# Binder notes: a minibinder against a Hel308-like helicase domain protein

The target is ATP-dependent DNA helicase Hel308-like domain-containing protein from Candidatus Bathyarchaeota archaeon, possibly one domain of it.

Target sequence: MHPLLRPRRREYDEVESLAMEHEEEFACEIPDYDDMIEFEQFLGEVKTAAVLKAWIDEVSENDLLERFSVEPGDRYSAILNAEWLLYASQELAKVLGIVGYTKHLSQLTERVRHGVKAELLPLVKLRGIGRVRARMLYNAGLRTVESLKRAPISRLAGVPLIGVKLARLIKEQVGGVVEEEEWRRLEELEAEQKALTTFIEEEPGEDKEIN

Starting binder sequence: MEEDREQARVEAALARFVIFLIPGSAGIDPADLKRLYEELKKILEDASDPFSDRFDFFRLIREERRR

Predicted complex (target, then binder):
Amino acid sequence: MHPLLRPRRREYDEVESLAMEHEEEFACEIPDYDDMIEFEQFLGEVKTAAVLKAWIDEVSENDLLERFSVEPGDRYSAILNAEWLLYASQELAKVLGIVGYTKHLSQLTERVRHGVKAELLPLVKLRGIGRVRARMLYNAGLRTVESLKRAPISRLAGVPLIGVKLARLIKEQVGGVVEEEEWRRLEELEAEQKALTTFIEEEPGEDKEIN
Amino acid sequence: MEEDREQARVEAALARFVIFLIPGSAGIDPADLKRLYEELKKILEDASDPFSDRFDFFRLIREERRR
Repeated sequence: MHPLLRPRRREYDEVESLAMEHEEEFACEIPDYDDMIEFEQFLGEVKTAAVLKAWIDEVSENDLLERFSVEPGDRYSAILNAEWLLYASQELAKVLGIVGYTKHLSQLTERVRHGVKAELLPLVKLRGIGRVRARMLYNAGLRTVESLKRAPISRLAGVPLIGVKLARLIKEQVGGVVEEEEWRRLEELEAEQKALTTFIEEEPGEDKEIN
Repeated sequence: MEEDREQARVEAALARFVIFLIPGSAGIDPADLKRLYEELKKILEDASDPFSDRFDFFRLIREERRR
């Protein structure tokens, strides 16, 4: 387990430059170069913050790996540690009498957990709906639980990366009506098209013949 | 025990960046953020003392969060 995302030696200049761009955002001063141990630890903290900020700004997992050289396991560890520290921060704020920030800190915690901007939080709570699918629903105008409840199942199934089976799961979770004849028709169409394009061995979820 | 102290030191280091992750958009007063950061850091550094009241508090919070 690796709680800090330590930069490689070739990354030091880039991470230092990033820290200088955001110098006014730190509550602490940037360490003096005289202490290499403290300075290297600071660079790890900057890289970790940059990765977590990108994560909650919905940067893709592939771009995180490409831009930051962060493996999924290390990202997962950083996310868990950040969730823990945000929880501890909320409790400490109560003890210190620092009021008015509980909602913001709680929202930030959920954003770290799911890797999304705040507007997607109502959607990512649904089973089967992660950060990518939530963004697809949102961009299609399906931005609230109520909108999902009212939408015809054909509209849900037509959203990229959703498909017929997940569309039904969504409707069931939100208490919407599933038009059984239409769902069966869509299921048959999806199976027919899948049979025509079944030479692709990997998929990030349901049938997505698209990438 | 040494692993717990090392973990606590690493978690204190992360506090600087989790708390500052989105300072402007969170609407947190920079002075409050600095107070919170400094107290969190102090508590996490003290977490290596098994008899500290702060160590017991954060150990219990960590155990509840890991469930």

Structures and outcomes alike are computed, not measured: each change in binding reflects how a structure prediction model rates that mutant's interface.

1. The first mutant combines P23D, L40V and I61M. In the starting design, binder P23, in helix 1, lies at the edge of contact with target E25. L40, in helix 2, packs against target L92, and I61, in helix 3, only grazes target E91. The mutant is a poorer predicted binder, so the starting design remains the current lead. The model gives no confident placement for the new side chains, so there are no new contacts to read. One plausible factor is D23, which puts a negative charge near the target's own negative E25.

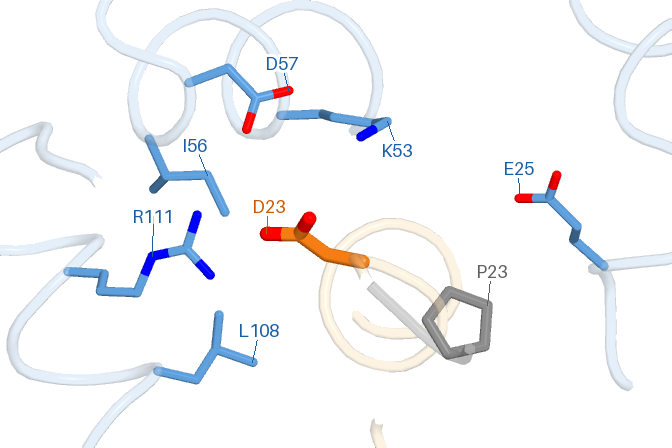
P23D in close-up, with the mutant laid onto the earlier pose: old side chain gray, new one orange, and target residues including E25, K53 and R111 blue. In every panel, a dashed line is a polar contact in that particular model; the discussion ignores those that don't recur across predictions.

2. The next mutant carries F17M and A26L, both in helix 1. Binder F17 sits among target F26, F42, E45, V46 and A49, while A26 is near target H104 without touching it much. Predicted binding is essentially unchanged, and the current lead stays. M17 gives up the old neighbors and is left with weak contact to target A82 and L85. L26 comes near H104 and L108 but does not settle firmly on either. Binder V18 also loses its packing on A82. The contacts alone would suggest a loss, and they don't explain why none appears.

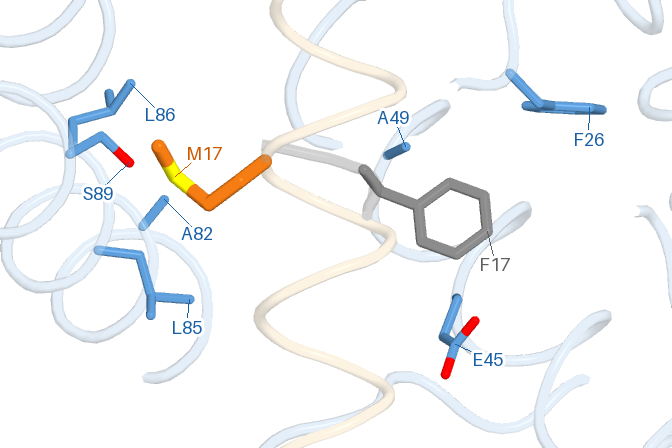
F17M in close-up, with target residues including F26, E45, A49 and L85.

3. Here I19V in helix 1 joins E39K in helix 2. Binder I19 has only a marginal contact with target S89, while E39 packs along target L92 and L96. The mutant is expected to bind about as well as the current lead, which is kept. V19 now packs on target E45 and A49, and K39 holds the same two leucines as before. Binder F51 and F57 gain contact with target W84, but L14 loses L4 and N81. These gains and losses may roughly cancel.

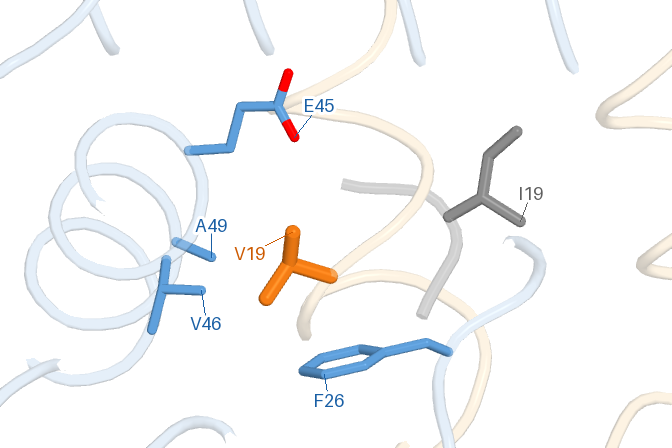
I19V in close-up, with the old binder laid onto the new pose and target F26, E45, V46 and A49 drawn.

4. L40Y and L44F both place an aromatic ring in helix 2. Binder L40 packs on target L92, and L44 packs on target W84. The pair is predicted to diminish binding, and the current lead does not change. Neither ring has a confident position in the model. Both new side chains are bulkier than leucine and may not fit the space it fills, though the two mutations cannot be judged separately.

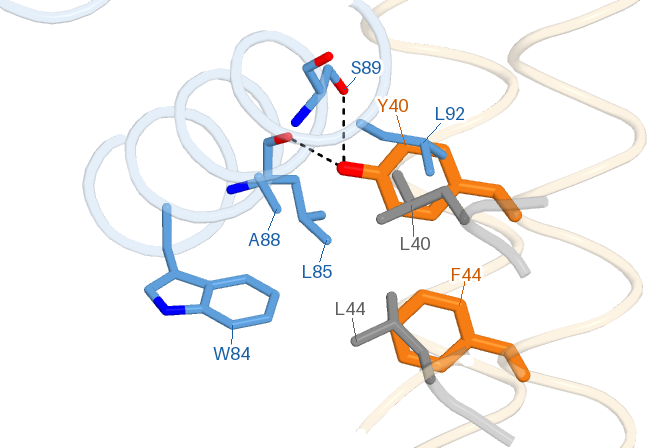
L40Y and L44F in close-up, with target W84, L85, A88, S89 and L92.

5. F17M returns, now with P23R and G24V, all in helix 1. Binder F17 still fills the space around target F26 and E45, P23 is marginal beside target E25, and G24 has no steady contact. This mutant is a better predicted binder and becomes the current lead. M17 now packs on target T48, A49 and L52, R23 packs on E25, and V24 reaches K53. Opposite charges at R23 and E25 probably help. F17M brought no gain in its earlier pairing, but the three mutations are not separated here.

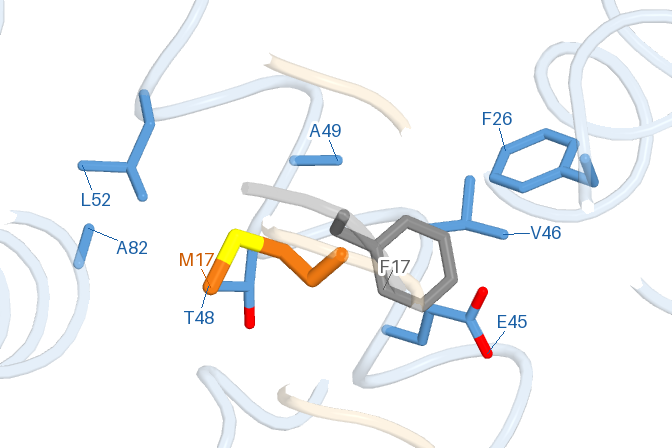
F17M in close-up, with target residues including F26, E45, T48, A49 and L52.

6. This mutant has R16K and L21Q in helix 1 and F51G in a loop. Binder R16 forms a salt bridge with target E45 and also packs on A27 and C28. L21 packs on target L52 and K53, and F51 lies against N81 and W84. A large predicted loss follows, and the current lead stands. No confident placement remains for any of the three. K16 keeps the positive charge, so charge alone does not account for the result. Removing two hydrophobic side chains, L21 and F51, may matter more.

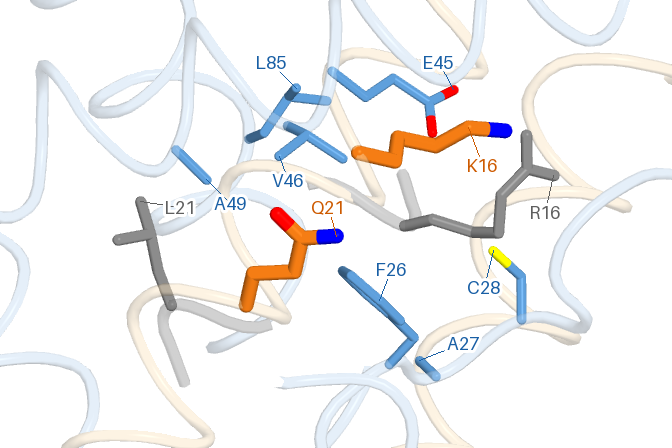
R16K and L21Q in close-up, with target residues including A27, C28, E45 and A49.

7. L14H and V18I are neighboring changes in helix 1. Binder L14 packs on target L4, and V18 packs on target L85 and L86. The mutant ranks better in the predictions and is the new current lead. The H14 side chain hydrogen-bonds to the backbone of target H2 and packs on M1, L4 and L85. I18 keeps both leucines and adds A82, which fits its slightly larger side chain. Binder F51 and F57 lose W84, a cost that the other changes appear to outweigh.

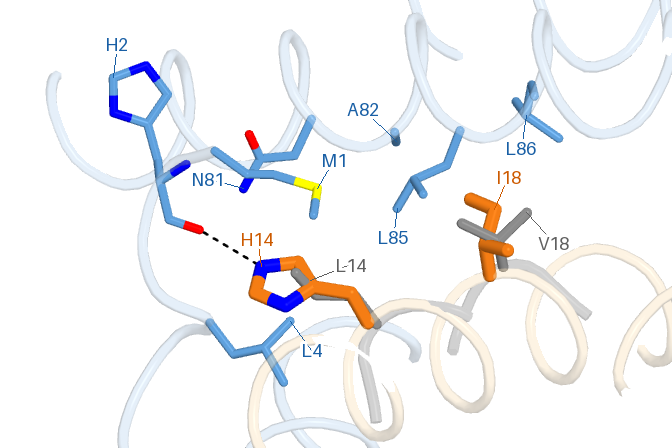
L14H and V18I in close-up, with target residues including M1, H2, L4, A82 and L85.

8. R9F in helix 1 is combined with I28V in the loop after it and Y37L in helix 2. Binder R9 forms salt bridges with target D35 and E38, I28 packs on target Y101 and L105, and Y37 packs on A27. Predicted binding drops sharply, so the current lead is retained. None of the new side chains is placed with confidence. F9 cannot replace the charge pairing of R9, which is a likely contributor, although the other two changes may share the blame.

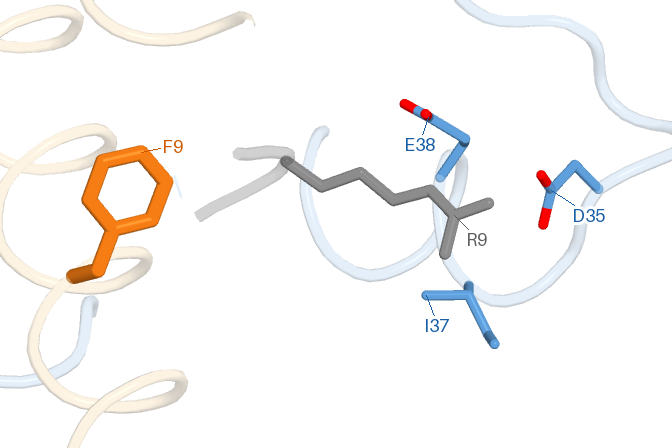
R9F in close-up, with the mutant laid onto the earlier pose and target D35, I37 and E38 drawn.

9. R16L and Y37F each remove a polar group. Binder R16 has its salt bridge with target E45 and packs on C28, while Y37 packs on target A27. The double mutant is expected to be a far weaker binder, and the current lead holds. The model finds no confident position for either replacement. L16 has no charge to offer E45, which probably hurts, but the share due to Y37F is unknown.

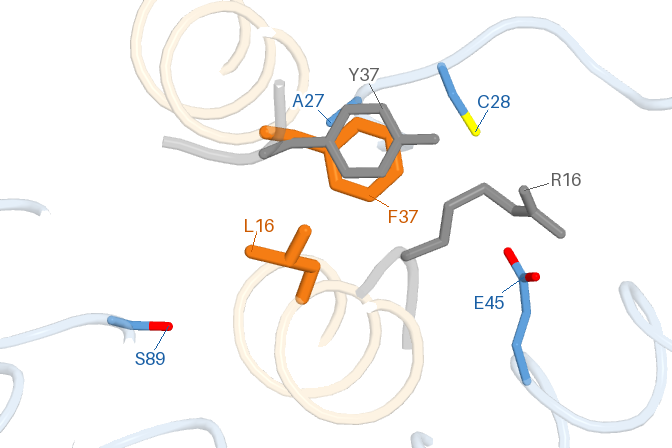
R16L and Y37F in close-up, with the mutant laid onto the earlier pose and target A27, C28, E45 and S89 drawn.

10. R16N and I19F in helix 1 are tried with I28V in the loop. Binder R16 again starts from its target E45 salt bridge, I19 barely meets A27, and I28 covers target Y101 and L105. This mutant is a poorer predicted binder, and the current lead is unchanged. N16 keeps C28 and hydrogen-bonds to E45, F19 stays marginal, and V28 holds Y101 but loses L105. A neutral hydrogen bond may be a weak substitute for the charged pair, and the smaller V28 covers less of the target.

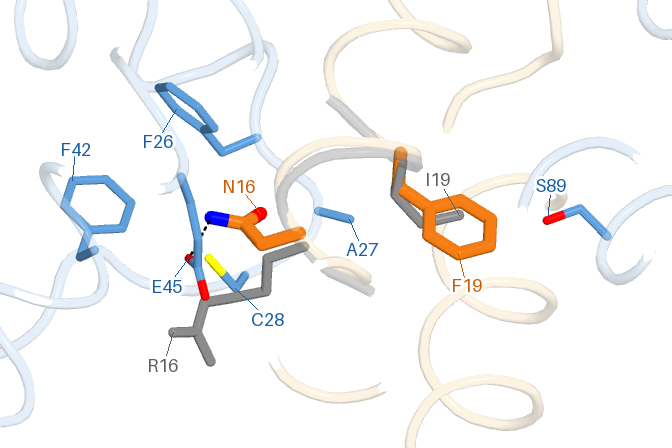
R16N and I19F in close-up, with target residues including A27, C28, E45 and S89.

11. E6N and S25D in helix 1 accompany D32Y in helix 2. Binder E6 is marginal near target I37 and Q41. S25 packs on target L108, and D32 hydrogen-bonds to Y101 while packing on it and I98. The result is a predicted loss, leaving the current lead in place. D25 gains salt bridges with target K53 and R111 but also comes close to the like-charged D57. Y32 keeps its packing but not its hydrogen bond. That lost bond and the repulsion at D57 may outweigh the new salt bridges.

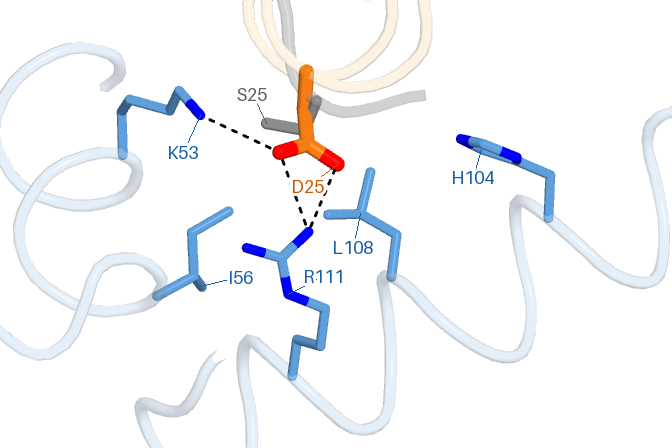
S25D in close-up, with target K53, I56, H104, L108 and R111.

12. L36R and Y37K in helix 2 come with R54F in helix 3. Binder L36 packs on target S89 and L92, Y37 on A27, and R54 on W84. The mutant ranks far worse in the predictions, and the current lead is kept. No confident placement is left for the three new side chains. Setting a charged R36 against L92 is a likely problem, though the combination hides how much each change costs.

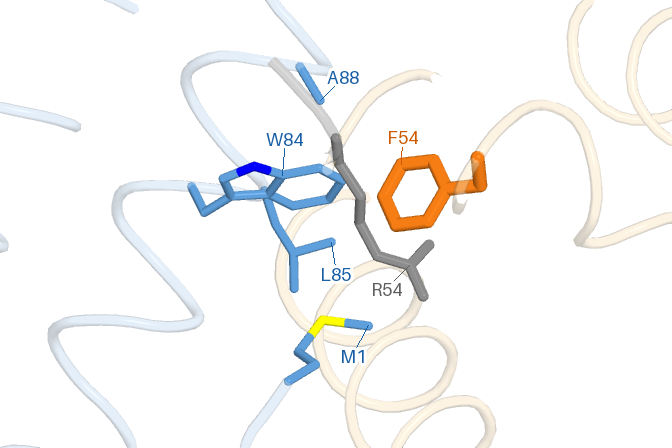
R54F in close-up, with the mutant laid onto the earlier pose and target M1, W84, L85 and A88 drawn.

13. This mutant joins R23M in helix 1, I28M in the loop and L36K in helix 2. Binder R23 packs on target E25, I28 on target Y101 and L105, and L36 on S89 and L92. A severe loss is predicted, and the current lead does not move. All three replacements lack a confident position. As with R36, a charged K36 suits the greasy surface at L92 poorly. M23 also lacks the charge that matches E25.

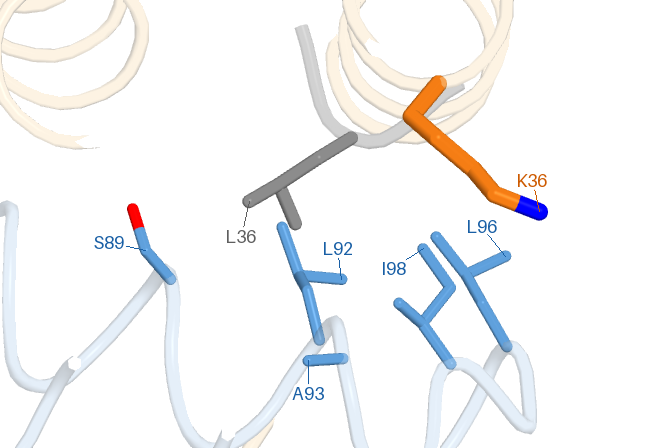
L36K in close-up, with the mutant laid onto the earlier pose and target S89, L92, A93, L96 and I98 drawn.

14. F20I in helix 1 is paired with I28T in the loop. Binder F20 packs on target H22, E25, F26 and A49, while I28 packs on Y101 and L105. Predicted binding is greatly diminished, so the current lead remains. I20 keeps only F26 and A49, and T28 keeps only Y101. R23 gains a hydrogen bond to the backbone of E25, but this does not rescue the mutant. Both new side chains are smaller and probably leave hydrophobic surface uncovered.

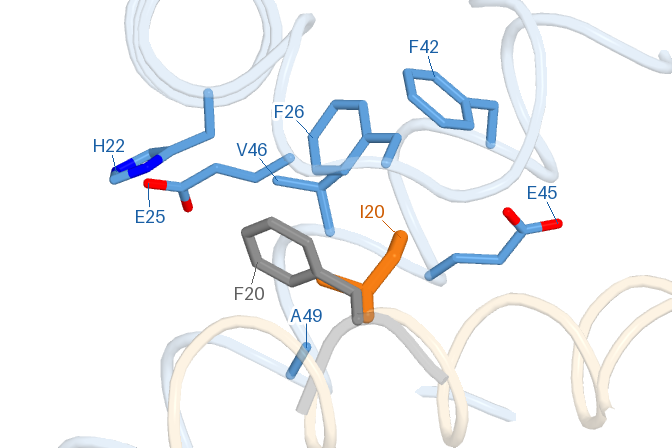
F20I in close-up, with target residues including H22, E25, F26 and A49.

15. Two loop mutations, I28M and S48G, are tested together. Binder I28 packs on target Y101 and L105, and S48 has no steady target contact. The mutant is predicted to boost binding and takes over as the current lead. M28 keeps both partners and adds target I98, perhaps because its side chain is longer. G48 still touches nothing, so any effect it has is not visible in the contacts. Binder F51 picks up M1 and W84, while I22 loses L108.

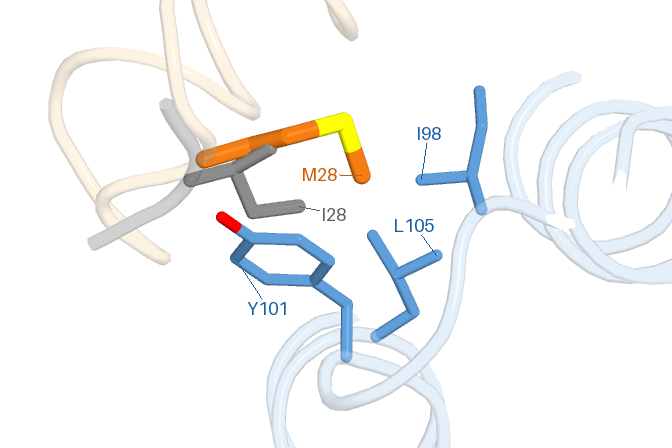
I28M in close-up, with target I98, Y101 and L105.

16. A26L in helix 1 is combined with K34E in helix 2 and R65K in helix 3. Binder A26 is marginal near target H104 and L108, K34 barely meets A27, and R65 packs on V95. This is a better predicted binder, and it replaces the current lead. L26 packs on H104, L105 and L108, as its larger hydrophobic side chain would allow. E34 and K65 have no steady contact. A26L made no difference in its earlier pairing, so the gain cannot be assigned to it alone.

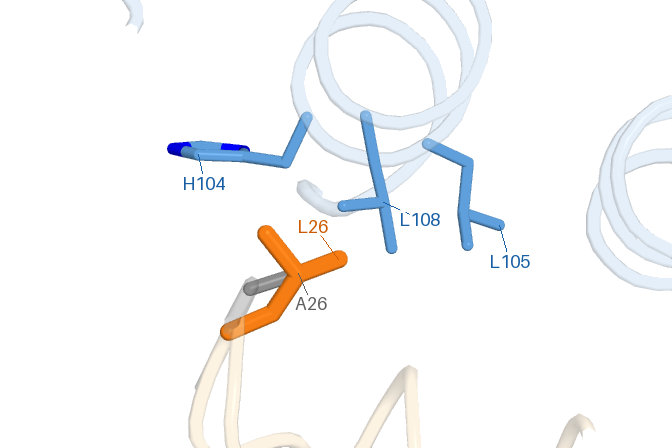
A26L in close-up, with target H104, L105 and L108.

The last mutant is the overall best, and it is a far better predicted binder than the starting design.

Final binder sequence: MEEDREQARVEAAHARMIIFLIRVSLGMDPADLERLYEELKKILEDAGDPFSDRFDFFRLIREEKRR

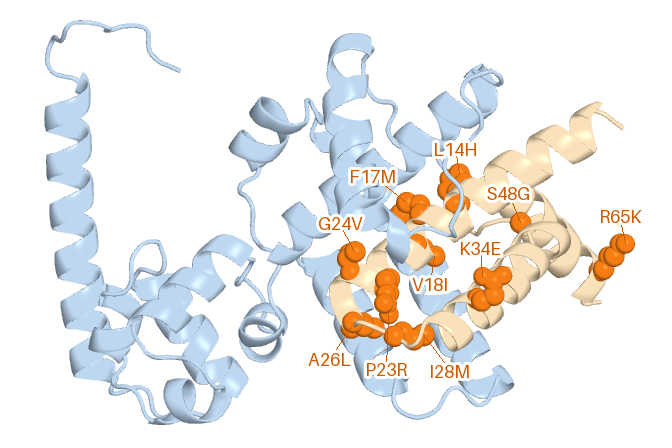
The whole final complex, with the target pale blue, the binder pale orange, and side chains that differ from the start shown as orange spheres.

**What this target wants from a binder**

The predictions favor a helix 1 that is hydrophobic where it meets the target's hydrophobic surface and positively charged where it meets acids. Arginine at binder position 16 faces target E45, and lysine, leucine and asparagine there all appear only in losing mutants. Position 23 favors arginine beside E25; aspartate and methionine both come with losses. Phenylalanine at 20 suits the area around H22 and F26, while methionine is accepted at 17. Histidine at 14 and isoleucine at 18 arrive together in a gain, near M1 to L4 and A82 to L86.

At the end of helix 1 and in the loop after it, leucine at 26 and methionine at 28 cover H104, L105, L108 and Y101. Each also appears in a mutant that doesn't improve, so the partner mutations matter. Valine or threonine at 28 appears only in losses.

In helix 2, leucines at 36, 40 and 44 line up with S89, L92 and W84. The predictions disfavor charge at 36, and replacements at 40 and 44 also come with losses. Tyrosine at 37 is best left alone, though every test there was combined with other changes. The main things to avoid are charges against L92, negative charge near E25, and small or polar replacements for side chains that cover hydrophobic surface. New salt bridges are not enough by themselves, as the mutant with D25 shows.